# Mutations in a minibinder against a BolA family regulator

The target is a BolA family transcriptional regulator from Alphaproteobacteria.

Target sequence: MTEHKSHLSRAERIETQLRERFSPVHFVLTDQSASHAGHAGARAGGETHYHLAMQAAAFEGLSRVARQRLVYDTLREEFDTGLHALTLDLKPAAGV

Starting binder sequence: DEKEEEAKELKDLIEFIFRRLKKADGEEFEIEVKFDVEEEQMEIFVKNVSEKNKERIYDMAEHFAKLFKEIIED

Modelled complex:
């Protein structure tokens, strides 16, 4: 039953997957594709560059690298299907 | 020691991500990651990457270089 889940945009799929996995207390996903290419390039290859700021209790007790590994592993299918760059700012919920 | 261990984790993460990017593009670029905790340096070497993909590789490498600096400055 996975055929119709692809009607979501990449940003919507990323947000859905991360909210399901991490239940974040802070979540901001910024599409940066347009800032890197001409208008036609951004549209044609769009949904390729993102920045994520996220705070979640699941990150407590994890090293910075372990937090990033967890997010990238969760989103591995997006990298398999065209996500080019995802930069991360990941914090535990207890810290600001 | 603890910084060394986290830097090794970062190296493994970098290799994982670039392998995924390589698979998605069908390219045969090679990567090598070297770090030196005492010298506070990390180098990411990429060979055979097309000009089209250099920007993306640079963006991810810059992100990971920033993460390395956070490990060192901790």
């Amino acid at each position: 039953m996975t055929e119709h889940k692809s009607h979501l945009s990449r940003a919507e799929r990323i947000e859905t997957q991360l909210r399901e996995r991490f239940s974040p207390v802070h979540f901001v996903l910024t599409d940066q594709s347009a800032s890197h290419a001409g208008h036609a390039g951004a549209r044609a290859g769009g949904e390729t560059h993102y920045h994520l700021a996220m705070q979640a209790a699941a990150f407590e007790g994890l090293s910075r690298v372990a937090r990033q590994r967890l997010v990238y592993d969760t989103l591995r299918e997006e990298f398999d299907t065209g996500l080019h760059a995802l930069t991360l700012d990941l914090k535990p919920a207890a810290g600001v | 020691d603890e910084k060394e261990e986290e830097a090794k984790e970062l190296k493994d993460l970098i290799e994982f991500i670039f392998r995924r990017l390589k698979k998605a593009d069908g390219e045969e670029f090679e990567i090598e990651v070297k770090f030196d905790v005492e010298e506070e340096q990390m180098e990411i070497f990429v060979k055979n990457v097309s000009e089209k993909n250099k920007e993306r590789i640079y963006d991810m490498a810059e992100h990971f270089a920033k993460l390395f600096k956070e490990i060192i400055e901790d």

All structures here are computed, so every effect on binding is a prediction rather than a measurement.

## 1. D59K

With D59K, the binder appears in the model to bind about as tightly as the starting design, which remains the baseline. In the binder's second helix, D59 grazes target H36 and H49, while lysine grazes target Q32, A85 and T87. Neither engages firmly, which may explain why reversing the charge matters little.

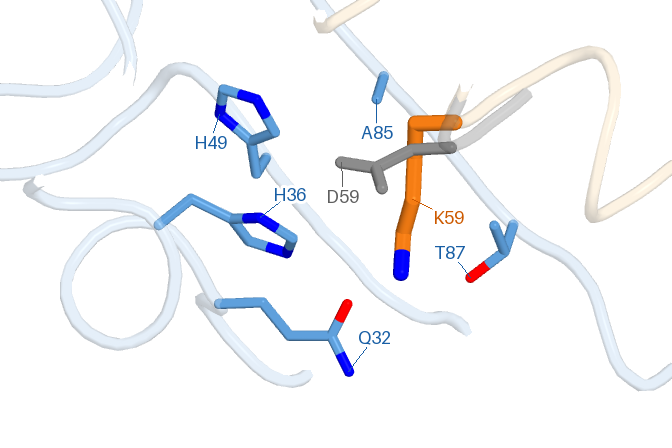
D59K with target Q32, H36, H49, A85 and T87, showing the old side chain in gray, the new in orange and target residues in blue. Dashes in these pictures mark polar contacts in a single prediction; the discussion ignores those that don't recur across predictions.

## 2. E70Y

E70Y is a large predicted loss for binding and is dropped. Binder E70, late in the second helix, has a backbone hydrogen bond with target R64. The variant has no reliable pose, so the cause is uncertain, but a bulky, neutral ring may suit the arginine's surroundings less than an acid does.

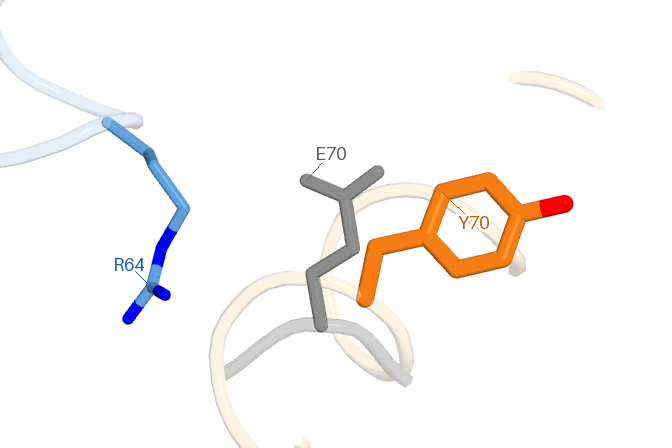
E70Y overlaid on the earlier pose, with target R64.

## 3. F16E

For the F16E variant, we expect stronger binding, and it becomes the baseline. F16, in the binder's first helix, only brushes target R69 and D73, and glutamate only brushes target R76. An acid plausibly suits this arginine-rich edge better than a poorly buried ring. Nearby, binder R20 trades its salt bridge with target D80 for one with D73 and hydrogen-bonds to the Y72 backbone. Binder E6 gains a hydrogen bond to the target V65 backbone but loses its salt bridge with R64.

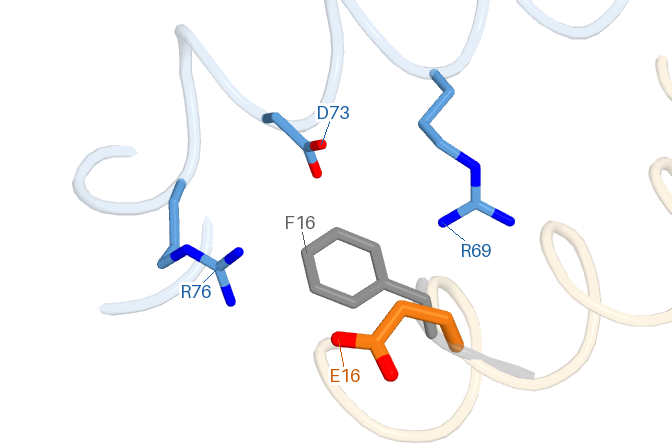
F16E with target R69, D73 and R76.

## 4. M60Q

Against the target, the M60Q variant is predicted to perform on par with the baseline and is not kept. From the second helix, M60 packs against target Y72, A85 and L86. Glutamine instead hydrogen-bonds to Y72 and the L86 backbone, apparently compensating for the lost nonpolar contact.

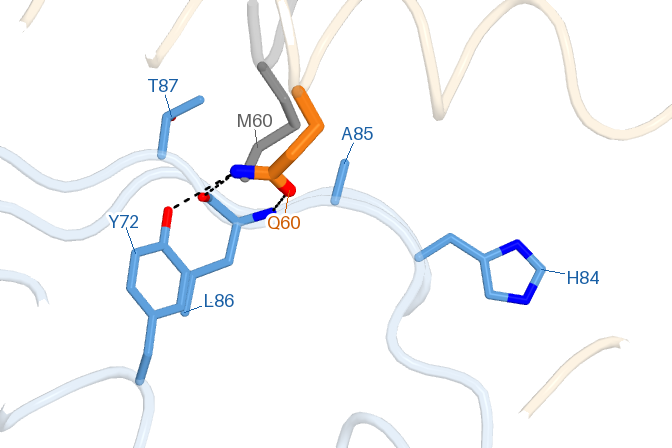
M60Q with target Y72, H84, A85, L86 and T87.

## 5. D12Y

The model indicates that D12Y leaves binding essentially intact, and the baseline stands. Both side chains at this first-helix position make only glancing contact with target R69, suggesting that it contributes little.

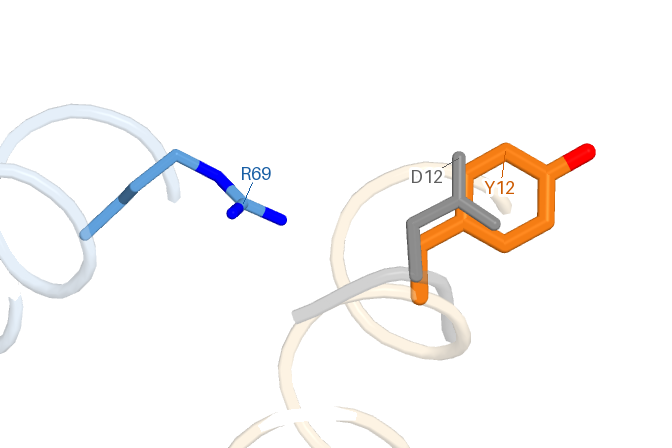
D12Y with target R69.

## 6. A24Y

Following A24Y, the target is expected to be bound about as well as before, so alanine stays. A24, late in the binder's first helix, rests against target D80, and tyrosine extends that contact to T81 and G82. There is room for a ring at this rim, but the extra contact brings no evident benefit.

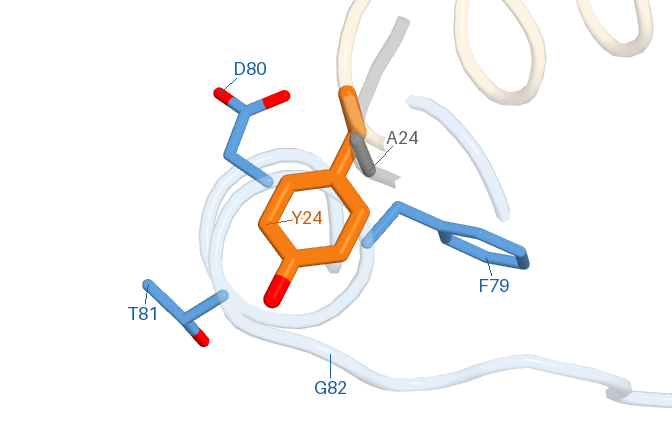
A24Y with target F79, D80, T81 and G82.

## 7. D12E/L13N/A24V

With D12E/L13N/A24V, the modeled binder appears to bind far less tightly, and the set is discarded. Binder L13 lies against target V65, Q68 and R69, whereas asparagine reaches only R69. Binder E12 has no stable contact, and V24 still meets target D80. The pose shifts, and binder E6 loses its hydrogen bonds to the target backbone. Replacing a well-packed leucine with a polar residue is the likeliest cause, although no mutation is isolated.

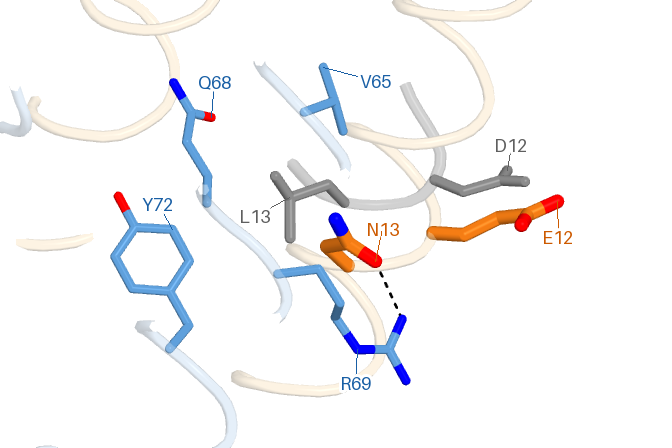
L13N and D12E with target V65, Q68, R69 and Y72.

## 8. L10E/R20H/L67Q

L10E/R20H/L67Q amounts to a predicted loss for binding and is not adopted. Binder E10 still touches target V65, as leucine does. Histidine at binder position 20 gives up the bonds to target Y72 and D73, instead meeting R76 and hydrogen-bonding to D80. In the second helix, L67 packs against target R64 and Q68, while glutamine keeps Q68 and bonds to the L88 backbone. The pose moves and binder E6 again loses its backbone partners. Making two interface leucines polar may be costly, but the effects cannot be separated here.

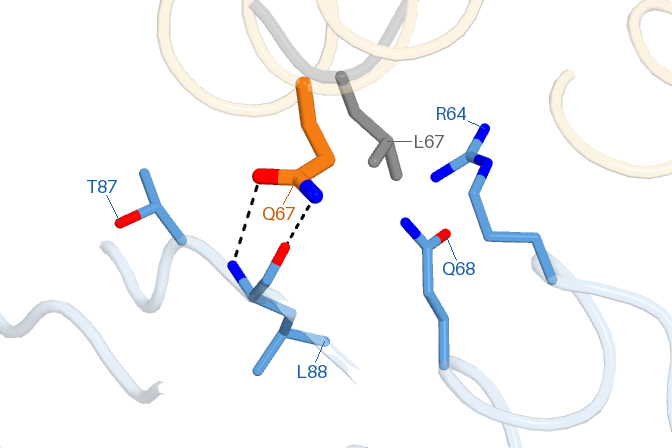
L67Q with target R64, Q68, T87 and L88, the old binder overlaid on the new pose.

## 9. L10D

For the L10D variant, we expect much weaker binding, and leucine is retained. Binder L10 covers target V65 from the first helix, and no dependable pose emerges with aspartate. A short, charged side chain is probably a poor partner for valine. The longer glutamate in design 8 at least maintains the contact.

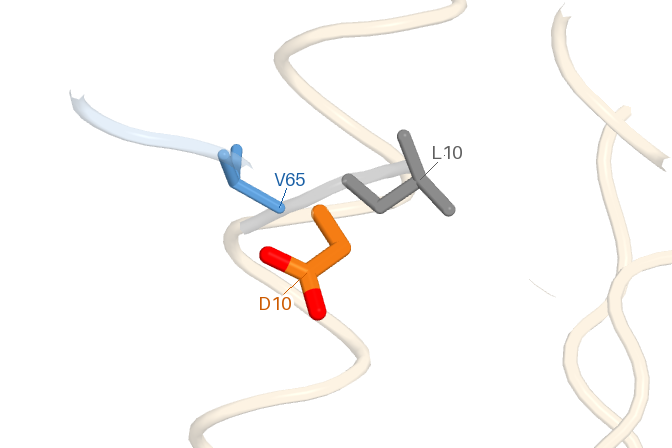
L10D overlaid on the earlier pose, with target V65.

## 10. R20M/F64M/L67S

The R20M/F64M/L67S variant is predicted to perform far worse than the baseline and is set aside. Binder M20 makes no lasting contact in place of arginine's bonds to target Y72 and D73. Binder F64 packs against target Y72, which methionine hardly reaches. Binder S67 bonds to the target L88 backbone but gives up leucine's packing on R64 and Q68. The pose shifts, and the loss may reflect weakening at several sites together.

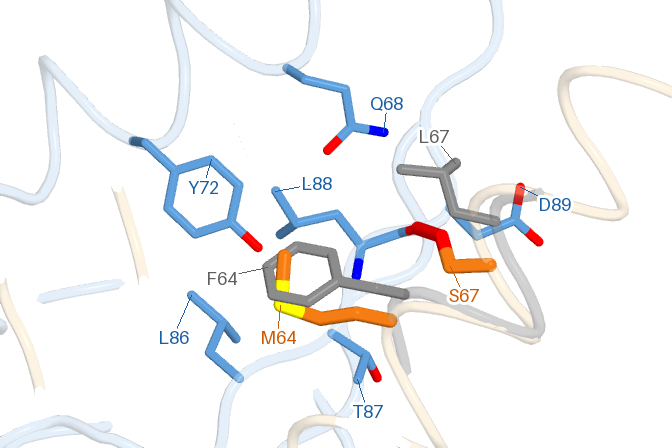
L67S and F64M with target Q68, Y72, L86, T87, L88 and D89, the old binder overlaid on the new pose.

## 11. L67Q

According to the model, L67Q weakens the interface, so the baseline is unchanged. Glutamine replaces packing against target R64 and Q68 with a hydrogen bond to Y72. The binder moves, and its E6 loses the hydrogen bonds to the target R64 and V65 backbone. Leucine's nonpolar bulk seems to help hold the pose, and this mutation could account for the loss in design 8.

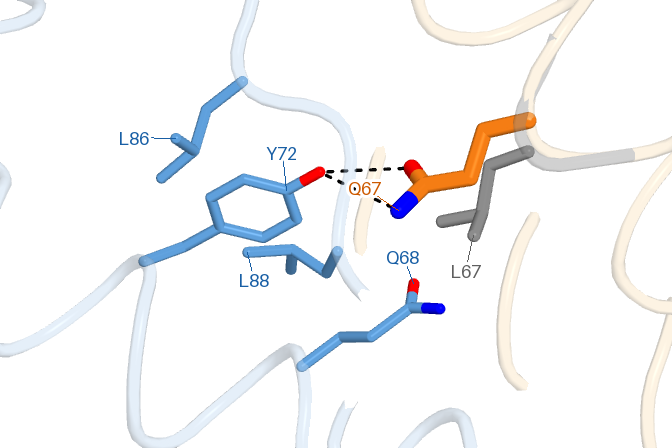
L67Q with target Q68, Y72, L86 and L88, the old binder overlaid on the new pose.

## 12. L21S

Following L21S, predicted binding is about the same, and the mutation is not kept. In the first helix, L21 contacts target F79 and H84, while serine makes no persistent contact. That packing may be dispensable, or its loss may be offset as binder E6 regains its salt bridge to target R64 and binder E9 its hydrogen bond to target S63.

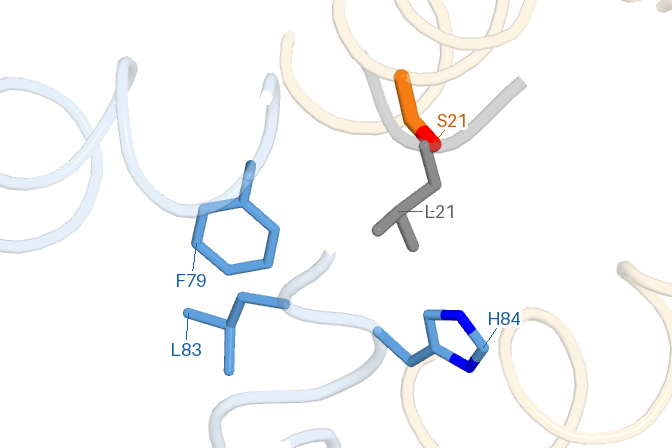
L21S with target F79, L83 and H84.

## 13. D59K

With D59K, now on the F16E background, the binder is predicted to bind more tightly, giving a new baseline. D59 only skims target H36 and T87, whereas the longer lysine hydrogen-bonds to Q32 and packs against T87. These firmer contacts are absent in design 1 and may explain the difference, although it is unclear how F16E would enable them.

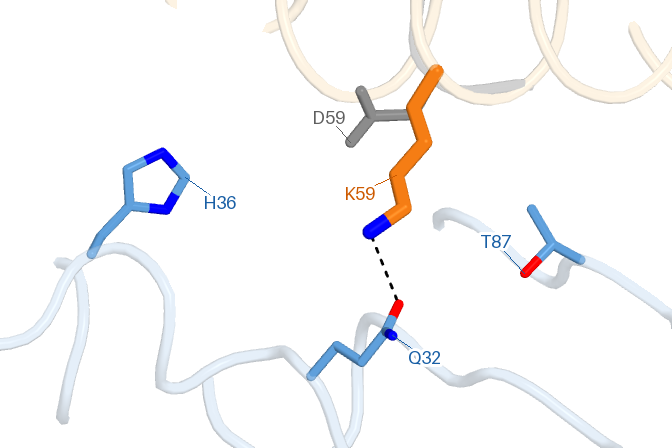
D59K with target Q32, H36 and T87.

## 14. A24V/E55D/R56A

A24V/E55D/R56A is a predicted gain for binding, and all three mutations are carried forward. In this baseline, binder A24 just grazes target F79, while valine packs against D80. Early in the second helix, shortening E55 to aspartate moves its hydrogen bond from target H36 to H49. Binder A56 keeps arginine's packing against target H49 and H84 but loses its bond to the H84 backbone. Binder K59 also loses its bond to target Q32. Shorter side chains may fit better beside the histidines, but no single mutation can be credited.

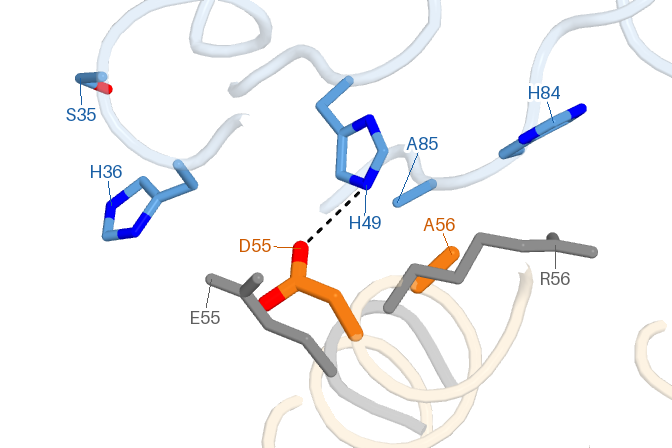
R56A and E55D with target S35, H36, H49, H84 and A85.

## 15. L13F

For the L13F variant, we expect weaker binding, so leucine stays. Both side chains contact target V65, Q68, R69 and Y72, but with phenylalanine, binder F64 no longer packs against Y72. The larger ring may crowd the space between the helices and the target.

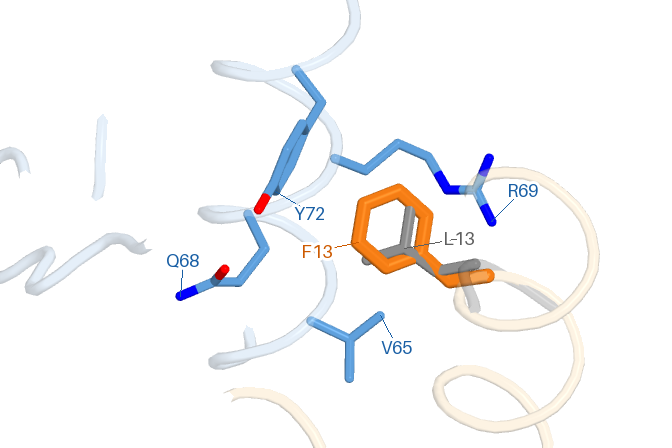
L13F with target V65, Q68, R69 and Y72.

## 16. L13F/M60Q/E62K

The L13F/M60Q/E62K variant is predicted to perform worse than the baseline and is not retained. Binder F13 keeps leucine's partners, and binder F64 again loses target Y72. Binder Q60 exchanges packing for hydrogen bonds to target Y72 and the L86 backbone, while neither residue at binder position 62 contacts the target consistently. Given designs 4 and 15, L13F is the most likely cause.

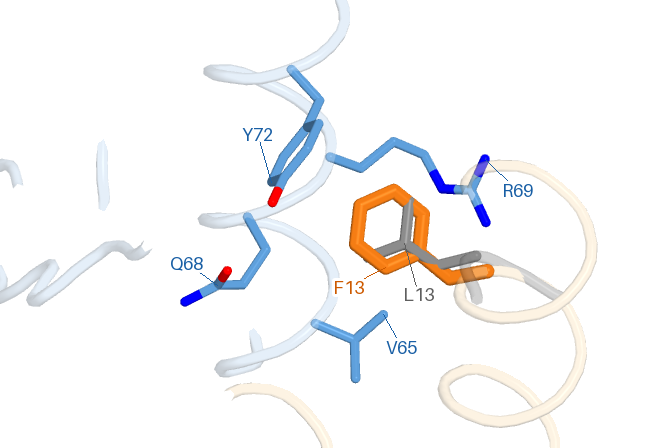
L13F with target V65, Q68, R69 and Y72.

## What the target wants from a binder

Design 14, carrying F16E/A24V/E55D/R56A/D59K, is the best overall, with a confidently modeled interface and much stronger predicted binding than the start.

Final binder sequence: DEKEEEAKELKDLIEEIFRRLKKVDGEEFEIEVKFDVEEEQMEIFVKNVSEKNKDAIYKMAEHFAKLFKEIIED

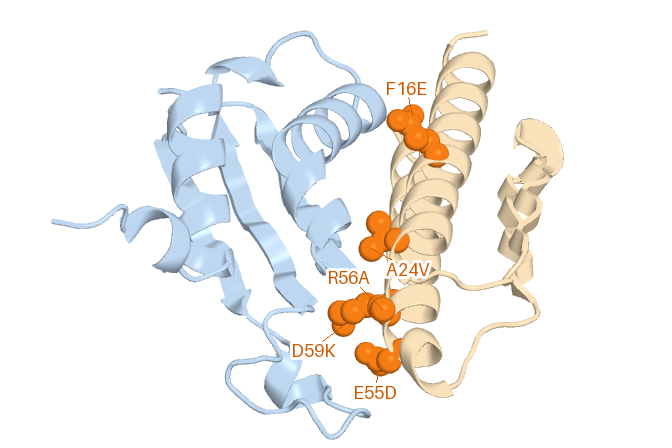
The final complex, with the target in pale blue, the binder in pale orange and side chains that differ from the start as orange spheres.

The predictions favor a nonpolar core against the target helix spanning R64 to Y72, with leucines at binder positions 10, 13 and 67. Binder I17, M60 and F64 pack against target Y72, although glutamine is tolerated at position 60.

Around that core, the predictions favor acids near the target's arginines: binder E16 pairs with target R69, and binder E70 and D74 with target R64. Binder E6 hydrogen-bonds to the target backbone at R64 and V65, contacts lost whenever the pose shifts. Lysine at binder position 59 helps in the F16E background, and binder V24, D55 and A56 are favored as a group. Binder positions 12 and 21 each tolerate a very different residue.

The changes to avoid are aspartate at binder position 10, phenylalanine at 13, glutamine at 67 and tyrosine at 70. Asparagine at 13, serine at 67 and replacements of binder R20 or F64 are also suspect, though they are tested only in combination.